Engineer: We need two sequences in view before discussing any mutation. The target is a TetR/AcrR family transcriptional regulator from Gulosibacter, possibly only one domain of it.
Target sequence: MTKLTSESVLEVAMQRLQAYGLSGLSMRGIATELEVQPGALYWHFANKQAMVAGVCDLLVAPLATQQFGDPVAAGLAIRECLVSVPDGAEMVASSIAFGLGAEAAYTCLLDACAVAGHTEALASTALHLVLGEVQHEQQRAQAVAHGIDIGAESVRASAETLSAGLQALFGTSAAQRK
The binder is a 75-residue minibinder.
Starting binder sequence: SLPPAEQEMMRIAEEELGAGTAEEAHEIFGFFDRELARSDDDDPKLLSLAILKRDFLSINPEKGDAFIQRYARIP

The predicted pose of the binder on its target:
Amino acid sequence: MTKLTSESVLEVAMQRLQAYGLSGLSMRGIATELEVQPGALYWHFANKQAMVAGVCDLLVAPLATQQFGDPVAAGLAIRECLVSVPDGAEMVASSIAFGLGAEAAYTCLLDACAVAGHTEALASTALHLVLGEVQHEQQRAQAVAHGIDIGAESVRASAETLSAGLQALFGTSAAQRK
Amino acid sequence: SLPPAEQEMMRIAEEELGAGTAEEAHEIFGFFDRELARSDDDDPKLLSLAILKRDFLSINPEKGDAFIQRYARIP
């Protein structure tokens, strides 16, 4: 049996997130899969919220090792991290708002904006645009999967919408491509 | 009259943490586990109890970790 560590807990948590979305992130469910007493998890994470923040750190970890000179590229890279699991945007938004984790998402935008000569306020705006658009995308996809009628316009590809919004925000619109 | 899992936890506590620790370990970990069984995962009360568990084990972190590894595997 694998030693119980914060890393082994987060590995199982990530697998459950990928399979079941946010509802798969229960301390009891993780404990059952690890075949451990649930109380042992609380040695590694003070509460569920701390465990979820650790998962969010893993989700956005690839961004910490990348250099973006273009904040549009940074925003789209953040999207790729968020869409890799169900509910990724909701989780990351909450963890950033509570100051608990996932700061690599903001930091990569902040750095890209500094390189490109944009303000920190614009980096913050871009982050919220990415989080809001992806959360909306993931909620609509879930609604469609459950047979909820949300209209035909509602299923438009979110990546195209986000890219256009980021380009407009940073002044790199499709007009330069015409 | 204790459940077998709680008796096992107390035995492990004496082995890993030292003679005379079984009763304190039972009070802290047994109480936490009973409260966890009645609580949502995110109940704020669990944070306070997690701090008590950490404080109890922090006197010797290596022995505390050894205890946790065995406690975690009690059936």
Where does the binder sit?

Analyst: On the target's N-terminal region. Regulators of this family typically bind DNA through an N-terminal helical domain. The site includes M1 to L4, the stretch from S26 to R28, L34, and a run from E35 to K48 that contains Y42 and W43. Binder helices 2, 3 and 4 and the loop after helix 2 make the contacts. Everything said here about binding, structures and outcomes alike, comes from computed models, not measurements.

Engineer: The first trial combines L36F, R54L and L57R. Is this variant predicted to strengthen or weaken binding to the target?

Analyst: Predicted to weaken it, by a large margin, so the starting design remains the best design so far. In that design, L36 on helix 2 packs against the target's P38 and Y42, while its backbone hydrogen-bonds to R28. R54 and L57, both on helix 3, lie against the target's W43. The model gives no trustworthy placement for the variant, so its new contacts can't be read. One plausible problem is L57R, which puts a charge where a greasy side chain met an aromatic ring, but the three mutations came together and the blame can't be divided.

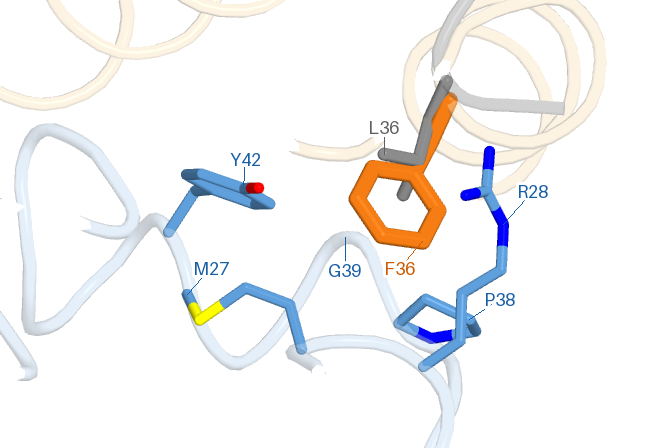
L36F in close-up, with the old side chain in gray, the new one in orange and target residues M27, R28, P38, G39 and Y42 in blue. Only one of the repeated predictions is pictured each time, with dashes for its possible hydrogen bonds; the text counts only contacts that most of the models share.

Engineer: Next, F32I, A72E and I74L together. How do they alter the way the binder recognises the target?

Analyst: Recognition is predicted to worsen, and the starting design still stands. F32 on helix 2 packs on the target's G39 and Y42. A72 on helix 4 sits against V36 and shares a backbone-to-backbone hydrogen bond with Q37. I74, in the loop at the binder's end, also reaches Q37 through its backbone. Again the variant has no reliable pose. A72E may contribute, since it swaps a tiny side chain for a larger, charged one beside hydrophobic V36, but this trial can't isolate it.

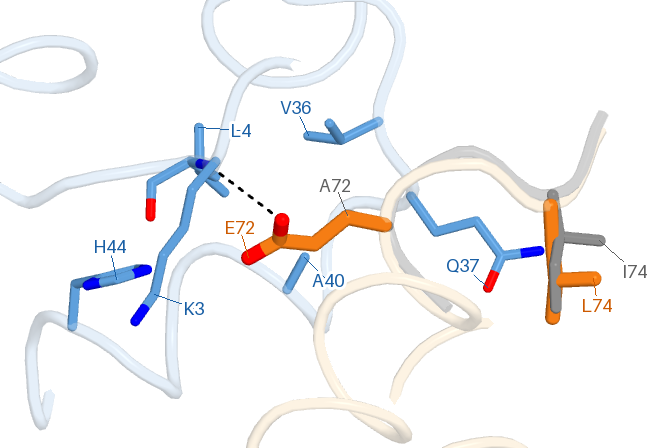
A72E and I74L in close-up, with target residues K3, L4, V36, Q37, A40 and H44.

Engineer: Now D41Q with I74Y. What is the expected binding outcome relative to the best design so far?

Analyst: Likely impaired, and severely; nothing is carried forward. D41 is a busy loop residue. It packs on the target's S26 and M27, its side chain hydrogen-bonds to the backbone of M27, and it forms a salt bridge with R28. Its own backbone also bonds to Y42. Glutamine is polar but uncharged, so it can't replace that salt bridge, which may be part of the loss. I74Y changed at the same time, and the variant's pose is too uncertain to show what either new residue does.

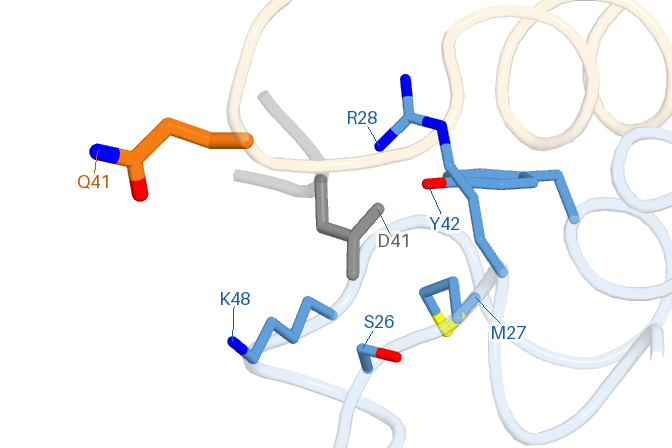
D41Q laid onto the earlier design's pose, with target residues S26, M27, R28, Y42 and K48.

Engineer: Briefly: E27R and binding?

Analyst: Predicted to improve it, so E27R joins the best design so far. The contacts don't explain why. Position 27 is on helix 2, and neither the glutamate nor the arginine holds a steady contact with the target. The mutation reverses a charge, so its influence is presumably indirect, but the model doesn't show the route.

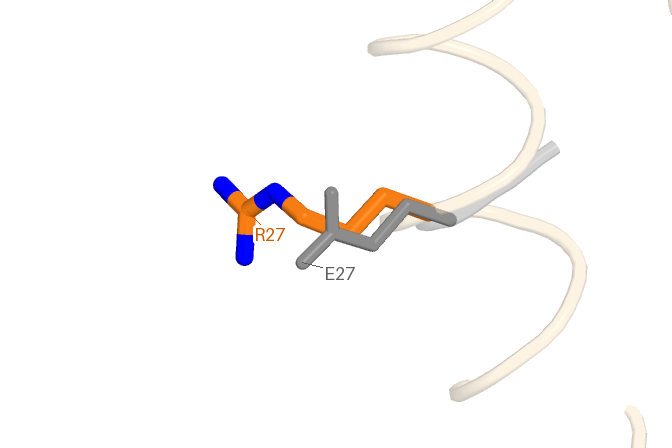
E27R in close-up, with no target residue near enough to be drawn.

Engineer: I74 comes up again, this time alone, as I74A. With respect to the target, does this variant bind more tightly than the best design so far?

Analyst: No; binding is predicted to be weaker, and the mutation is dropped. The backbone hydrogen bond from position 74 to the target's Q37 survives. Elsewhere, binder residue L46 gains packing on Y42, but R73 loses its side-chain hydrogen bond to the backbone of L34. Alanine is much smaller than isoleucine, so the loop end may be less well anchored, though that is only an inference.

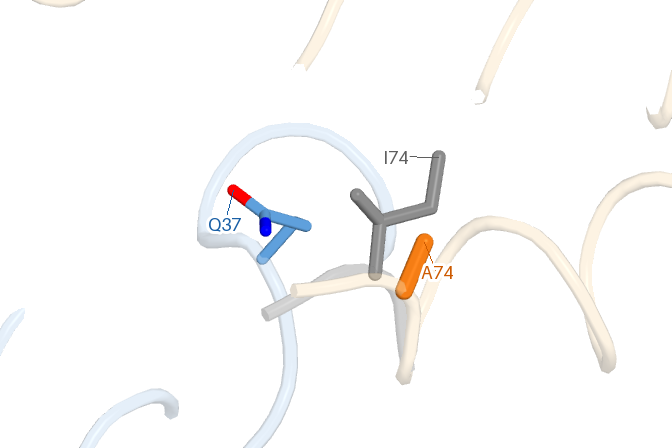
I74A in close-up, with target residue Q37.

Engineer: What about S58R on helix 3? Does predicted binding to the target get worse or better?

Analyst: Most likely neither, so the best design so far is unchanged. S58 only grazes the target's W43, and the arginine makes no lasting contact at all. With so little interaction there to begin with, there was probably little to lose.

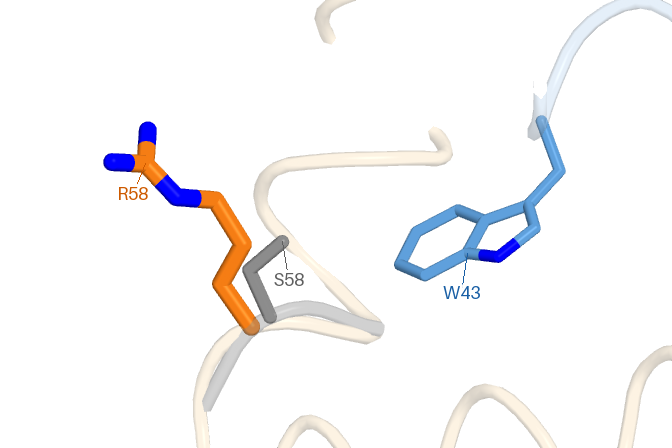
S58R in close-up, with target residue W43.

Engineer: The next trial brings D40N, D41F and R54M. Is the combination predicted to strengthen or weaken binding?

Analyst: Predicted to weaken it, heavily, and none of the three is kept. D40 has only a marginal contact with the target's R28. D41 does far more, with its salt bridge to R28 and its bond to the backbone of M27. R54 packs on W43. D41F removes the negative charge that pairs with R28, which is a likely handicap. Still, three mutations arrived together and the variant has no dependable pose, so that remains a suspicion.

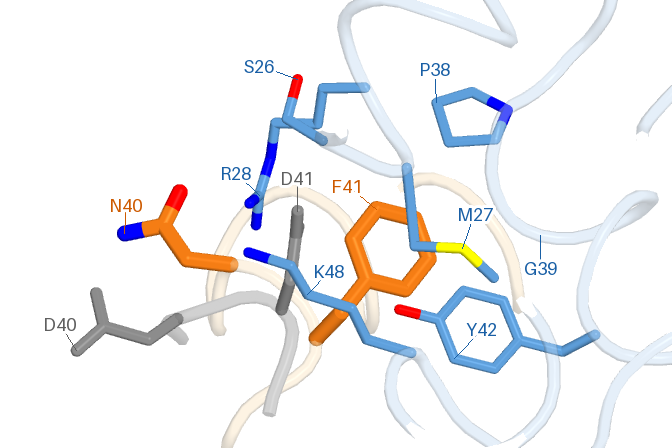
D41F and D40N laid onto the earlier design's pose, with target residues S26, M27, R28, P38, G39, Y42 and K48.

Engineer: Then G30T on helix 2 and L52V on helix 3. How do they alter recognition of the target?

Analyst: Recognition is predicted to improve by a large margin, and both mutations are carried forward. Neither position touches the target before or after. What changes is R54, whose side chain now hydrogen-bonds to the backbone of the target's Y42 and W43 and also packs on A46. The benefit may therefore come through better placement of helix 3, but the contacts don't prove it, and the two mutations can't be credited separately.

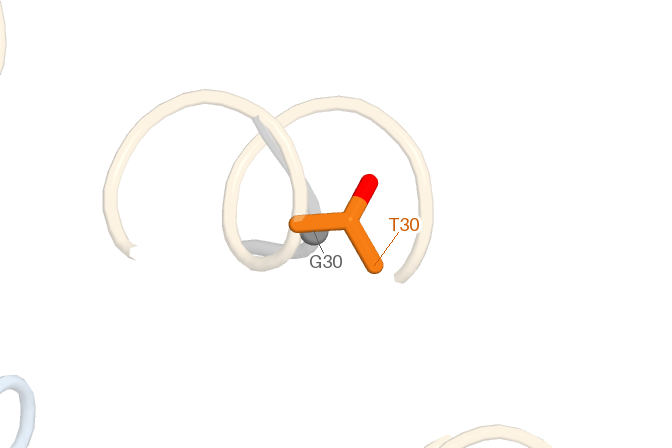
G30T in close-up, with no target residue near enough to be drawn.

Engineer: Now E23A, also on helix 2. What is the expected outcome relative to the best design so far?

Analyst: Likely comparable, so it isn't adopted. Position 23 has no steady contact with the target in either form. R54 does lose its hydrogen bond to the backbone of Y42, yet the prediction barely responds, which suggests that this one bond isn't decisive.

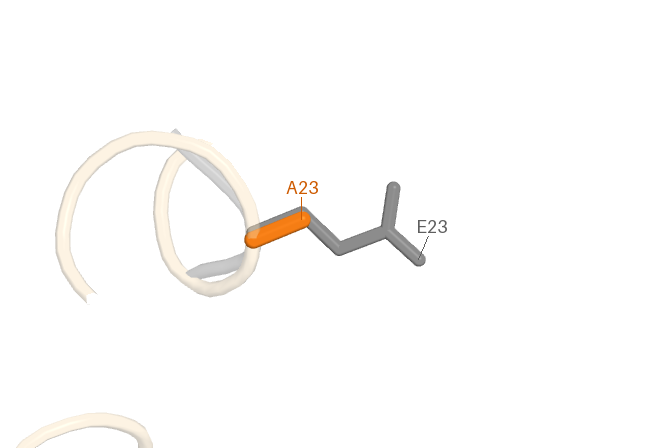
E23A in close-up, with no target residue near enough to be drawn.

Engineer: Briefly: A72L by itself, and binding?

Analyst: Predicted to impair it badly, so A72 stays. The alanine rests on the target's V36 while its backbone bonds with that of Q37. Leucine is just as hydrophobic in character but considerably bulkier, so the likeliest objection is size in a close-fitting spot. The variant's own pose is too unsure to confirm a clash.

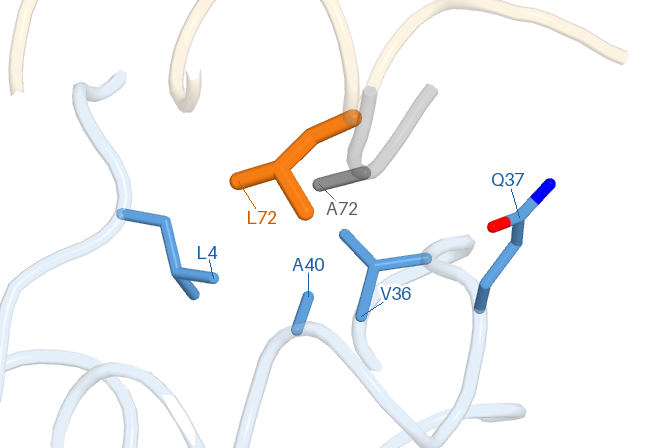
A72L in close-up, with target residues L4, V36, Q37 and A40.

Engineer: Next come L57G, Q69L and I74N. Does this variant bind the target more tightly than the best design so far?

Analyst: No; binding is predicted to be much weaker, and the design is left as it was. L57 packs on the target's W43. Q69 on helix 4 packs on K3 and L4, and its side chain hydrogen-bonds to the backbone of L4. I74 bonds to Q37 through its backbone. Glycine has no side chain to lay against W43, and leucine can't make the hydrogen bond Q69 made. Either loss could matter, but with no reliable pose and three simultaneous mutations, their shares are unknown.

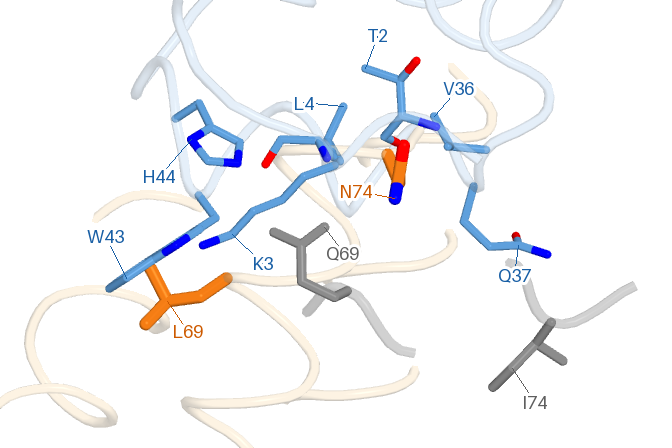
Q69L and I74N laid onto the earlier design's pose, with target residues T2, K3, L4, V36, Q37, W43 and H44.

Engineer: E23A returns, now with I51A and K53M on helix 3. Does predicted binding get worse or better?

Analyst: Better, most likely, and all three are carried forward. E23 and I51 have no steady target contact before or after. K53 gives up a side-chain hydrogen bond to the backbone of the target's G39, and M53 packs on Y42 instead. Elsewhere, D65 gains packing on W43 and L47 loses its contact with A46. An uncharged, flexible methionine plausibly suits the aromatic Y42. Since E23A alone made no real difference, the gain probably depends on I51A, K53M or the combination, which this trial doesn't separate.

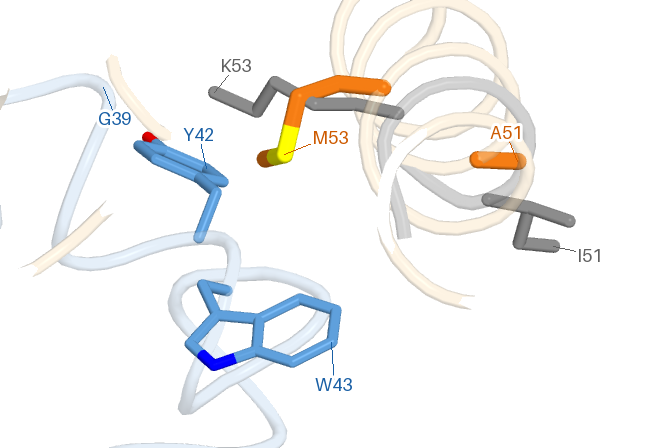
K53M and I51A in close-up, with target residues G39, Y42 and W43.

Engineer: Consider R54Q. Is it predicted to strengthen or weaken binding to the target?

Analyst: Neither; predicted binding stays about the same, and R54 is retained. The arginine hydrogen-bonds to the backbone of the target's Y42 and W43 and packs on both, as well as on A46. Glutamine keeps the bond to Y42 and the packing on W43 only. Meanwhile L47 and A50 pick up contact with A46, and M53 with W43, although D65 loses W43. Glutamine is also polar and can still hydrogen-bond, which may be why the swap is tolerated.

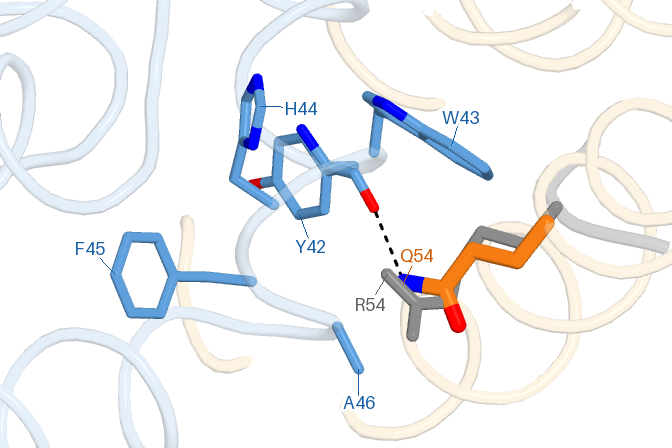
R54Q in close-up, with target residues Y42, W43, H44, F45 and A46.

Engineer: Back to helix 2 for F32H. How does it alter recognition of the target?

Analyst: Recognition is predicted to worsen sharply, and F32 stays. The phenylalanine packs on the target's G39 and Y42, whereas the histidine keeps only a faint touch on G39. A new salt bridge between D41 and the target's K48 doesn't make up for it. Histidine is aromatic too, so its greater polarity is the likelier fault.

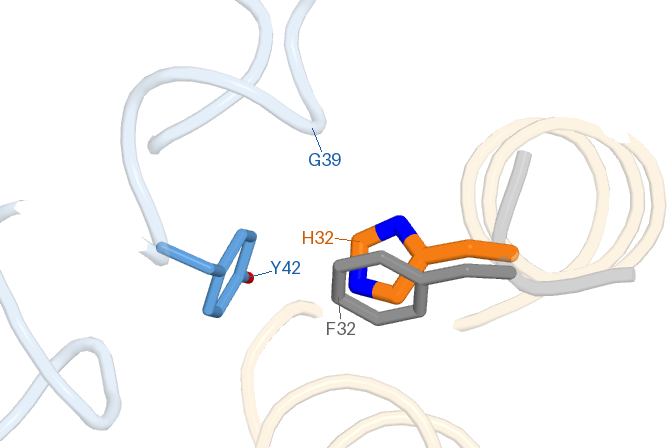
F32H in close-up, with target residues G39 and Y42.

Engineer: And L47F on helix 3? What is the expected outcome relative to the best design so far?

Analyst: Likely comparable, so L47 is kept. The leucine packs on the target's N47, and the phenylalanine covers both N47 and A46. The extra contact brings no predicted benefit. Both side chains are hydrophobic, and that shared character may be all this position needs.

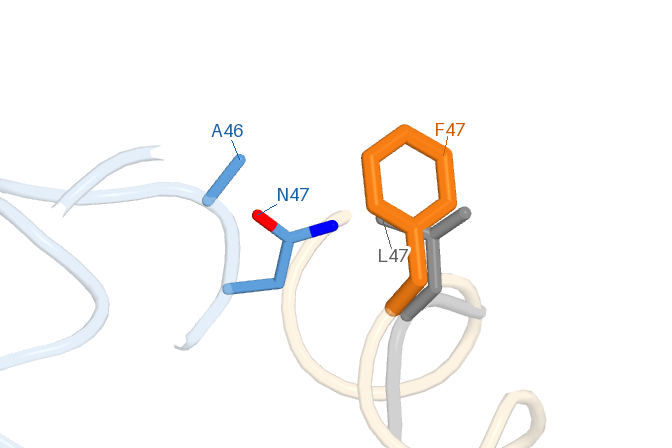
L47F in close-up, with target residues A46 and N47.

Engineer: Briefly: F32L and binding?

Analyst: No effect predicted, so the mutation isn't adopted. Leucine loses the packing on the target's Y42 and only brushes G39, much as histidine did, yet the prediction holds. The contacts alone therefore don't separate the two variants. Leucine's hydrophobic character plausibly does, and it implies that an aromatic ring isn't essential here.

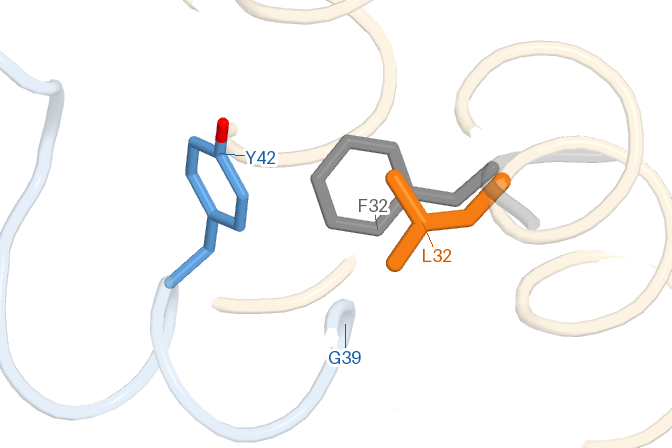
F32L in close-up, with target residues G39 and Y42.

Engineer: So which design stands at the end?

Analyst: The one carrying E23A, E27R, G30T, I51A, L52V and K53M. It is predicted to bind far better than the starting design, with a confidently modelled interface.
Final binder sequence: SLPPAEQEMMRIAEEELGAGTAAEAHRIFTFFDRELARSDDDDPKLLSLAAVMRDFLSINPEKGDAFIQRYARIP

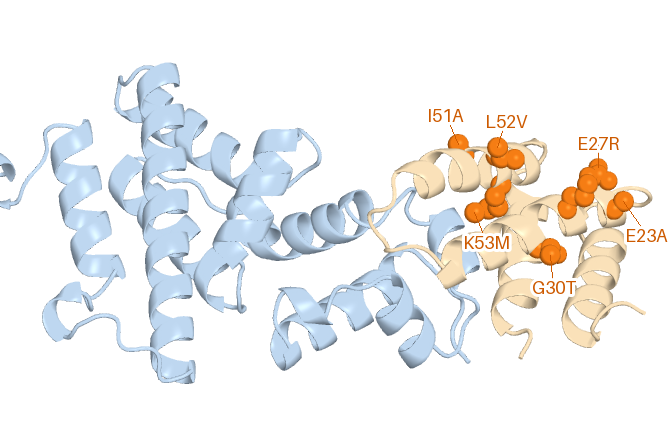
The whole final complex, with the target in pale blue, the binder in pale orange and the side chains that differ from the start as orange spheres.

Engineer: What does this target want from a binder?

Analyst: The predictions favor a hydrophobic surface against the target's P38, Y42 and W43, framed by a few well-placed polar groups. On helix 2, position 32 should be hydrophobic: phenylalanine and leucine serve equally well, and histidine does not. L36 packs on P38 and Y42 and is best left alone, though its only replacement was tested in company.

On helix 3, L57 faces W43, and both variants that replaced it, with arginine or glycine, failed alongside other mutations. Position 47 accepts leucine or phenylalanine. Position 54 accepts arginine or glutamine, while leucine and methionine appeared only in failing combinations. Methionine at 53 belongs to a successful group.

In the loop, keep D41, whose negative charge suits the area around R28 and whose side chain bonds to the backbone of M27. Both of its replacements failed, though never alone. On helix 4, position 72 needs something as small as alanine beside V36. Q69 reaches L4's backbone and seems worth keeping, on weaker evidence. At the end of the chain, keep I74: alanine alone weakens predicted binding, and no other replacement appeared in a successful variant.

Avoid bulk at 72, polarity at 32 and, more tentatively, loss of charge at 41. Finally, don't overlook positions that never touch the target: E27R alone, and G30T with L52V, brought predicted gains that direct contacts at those sites can't explain.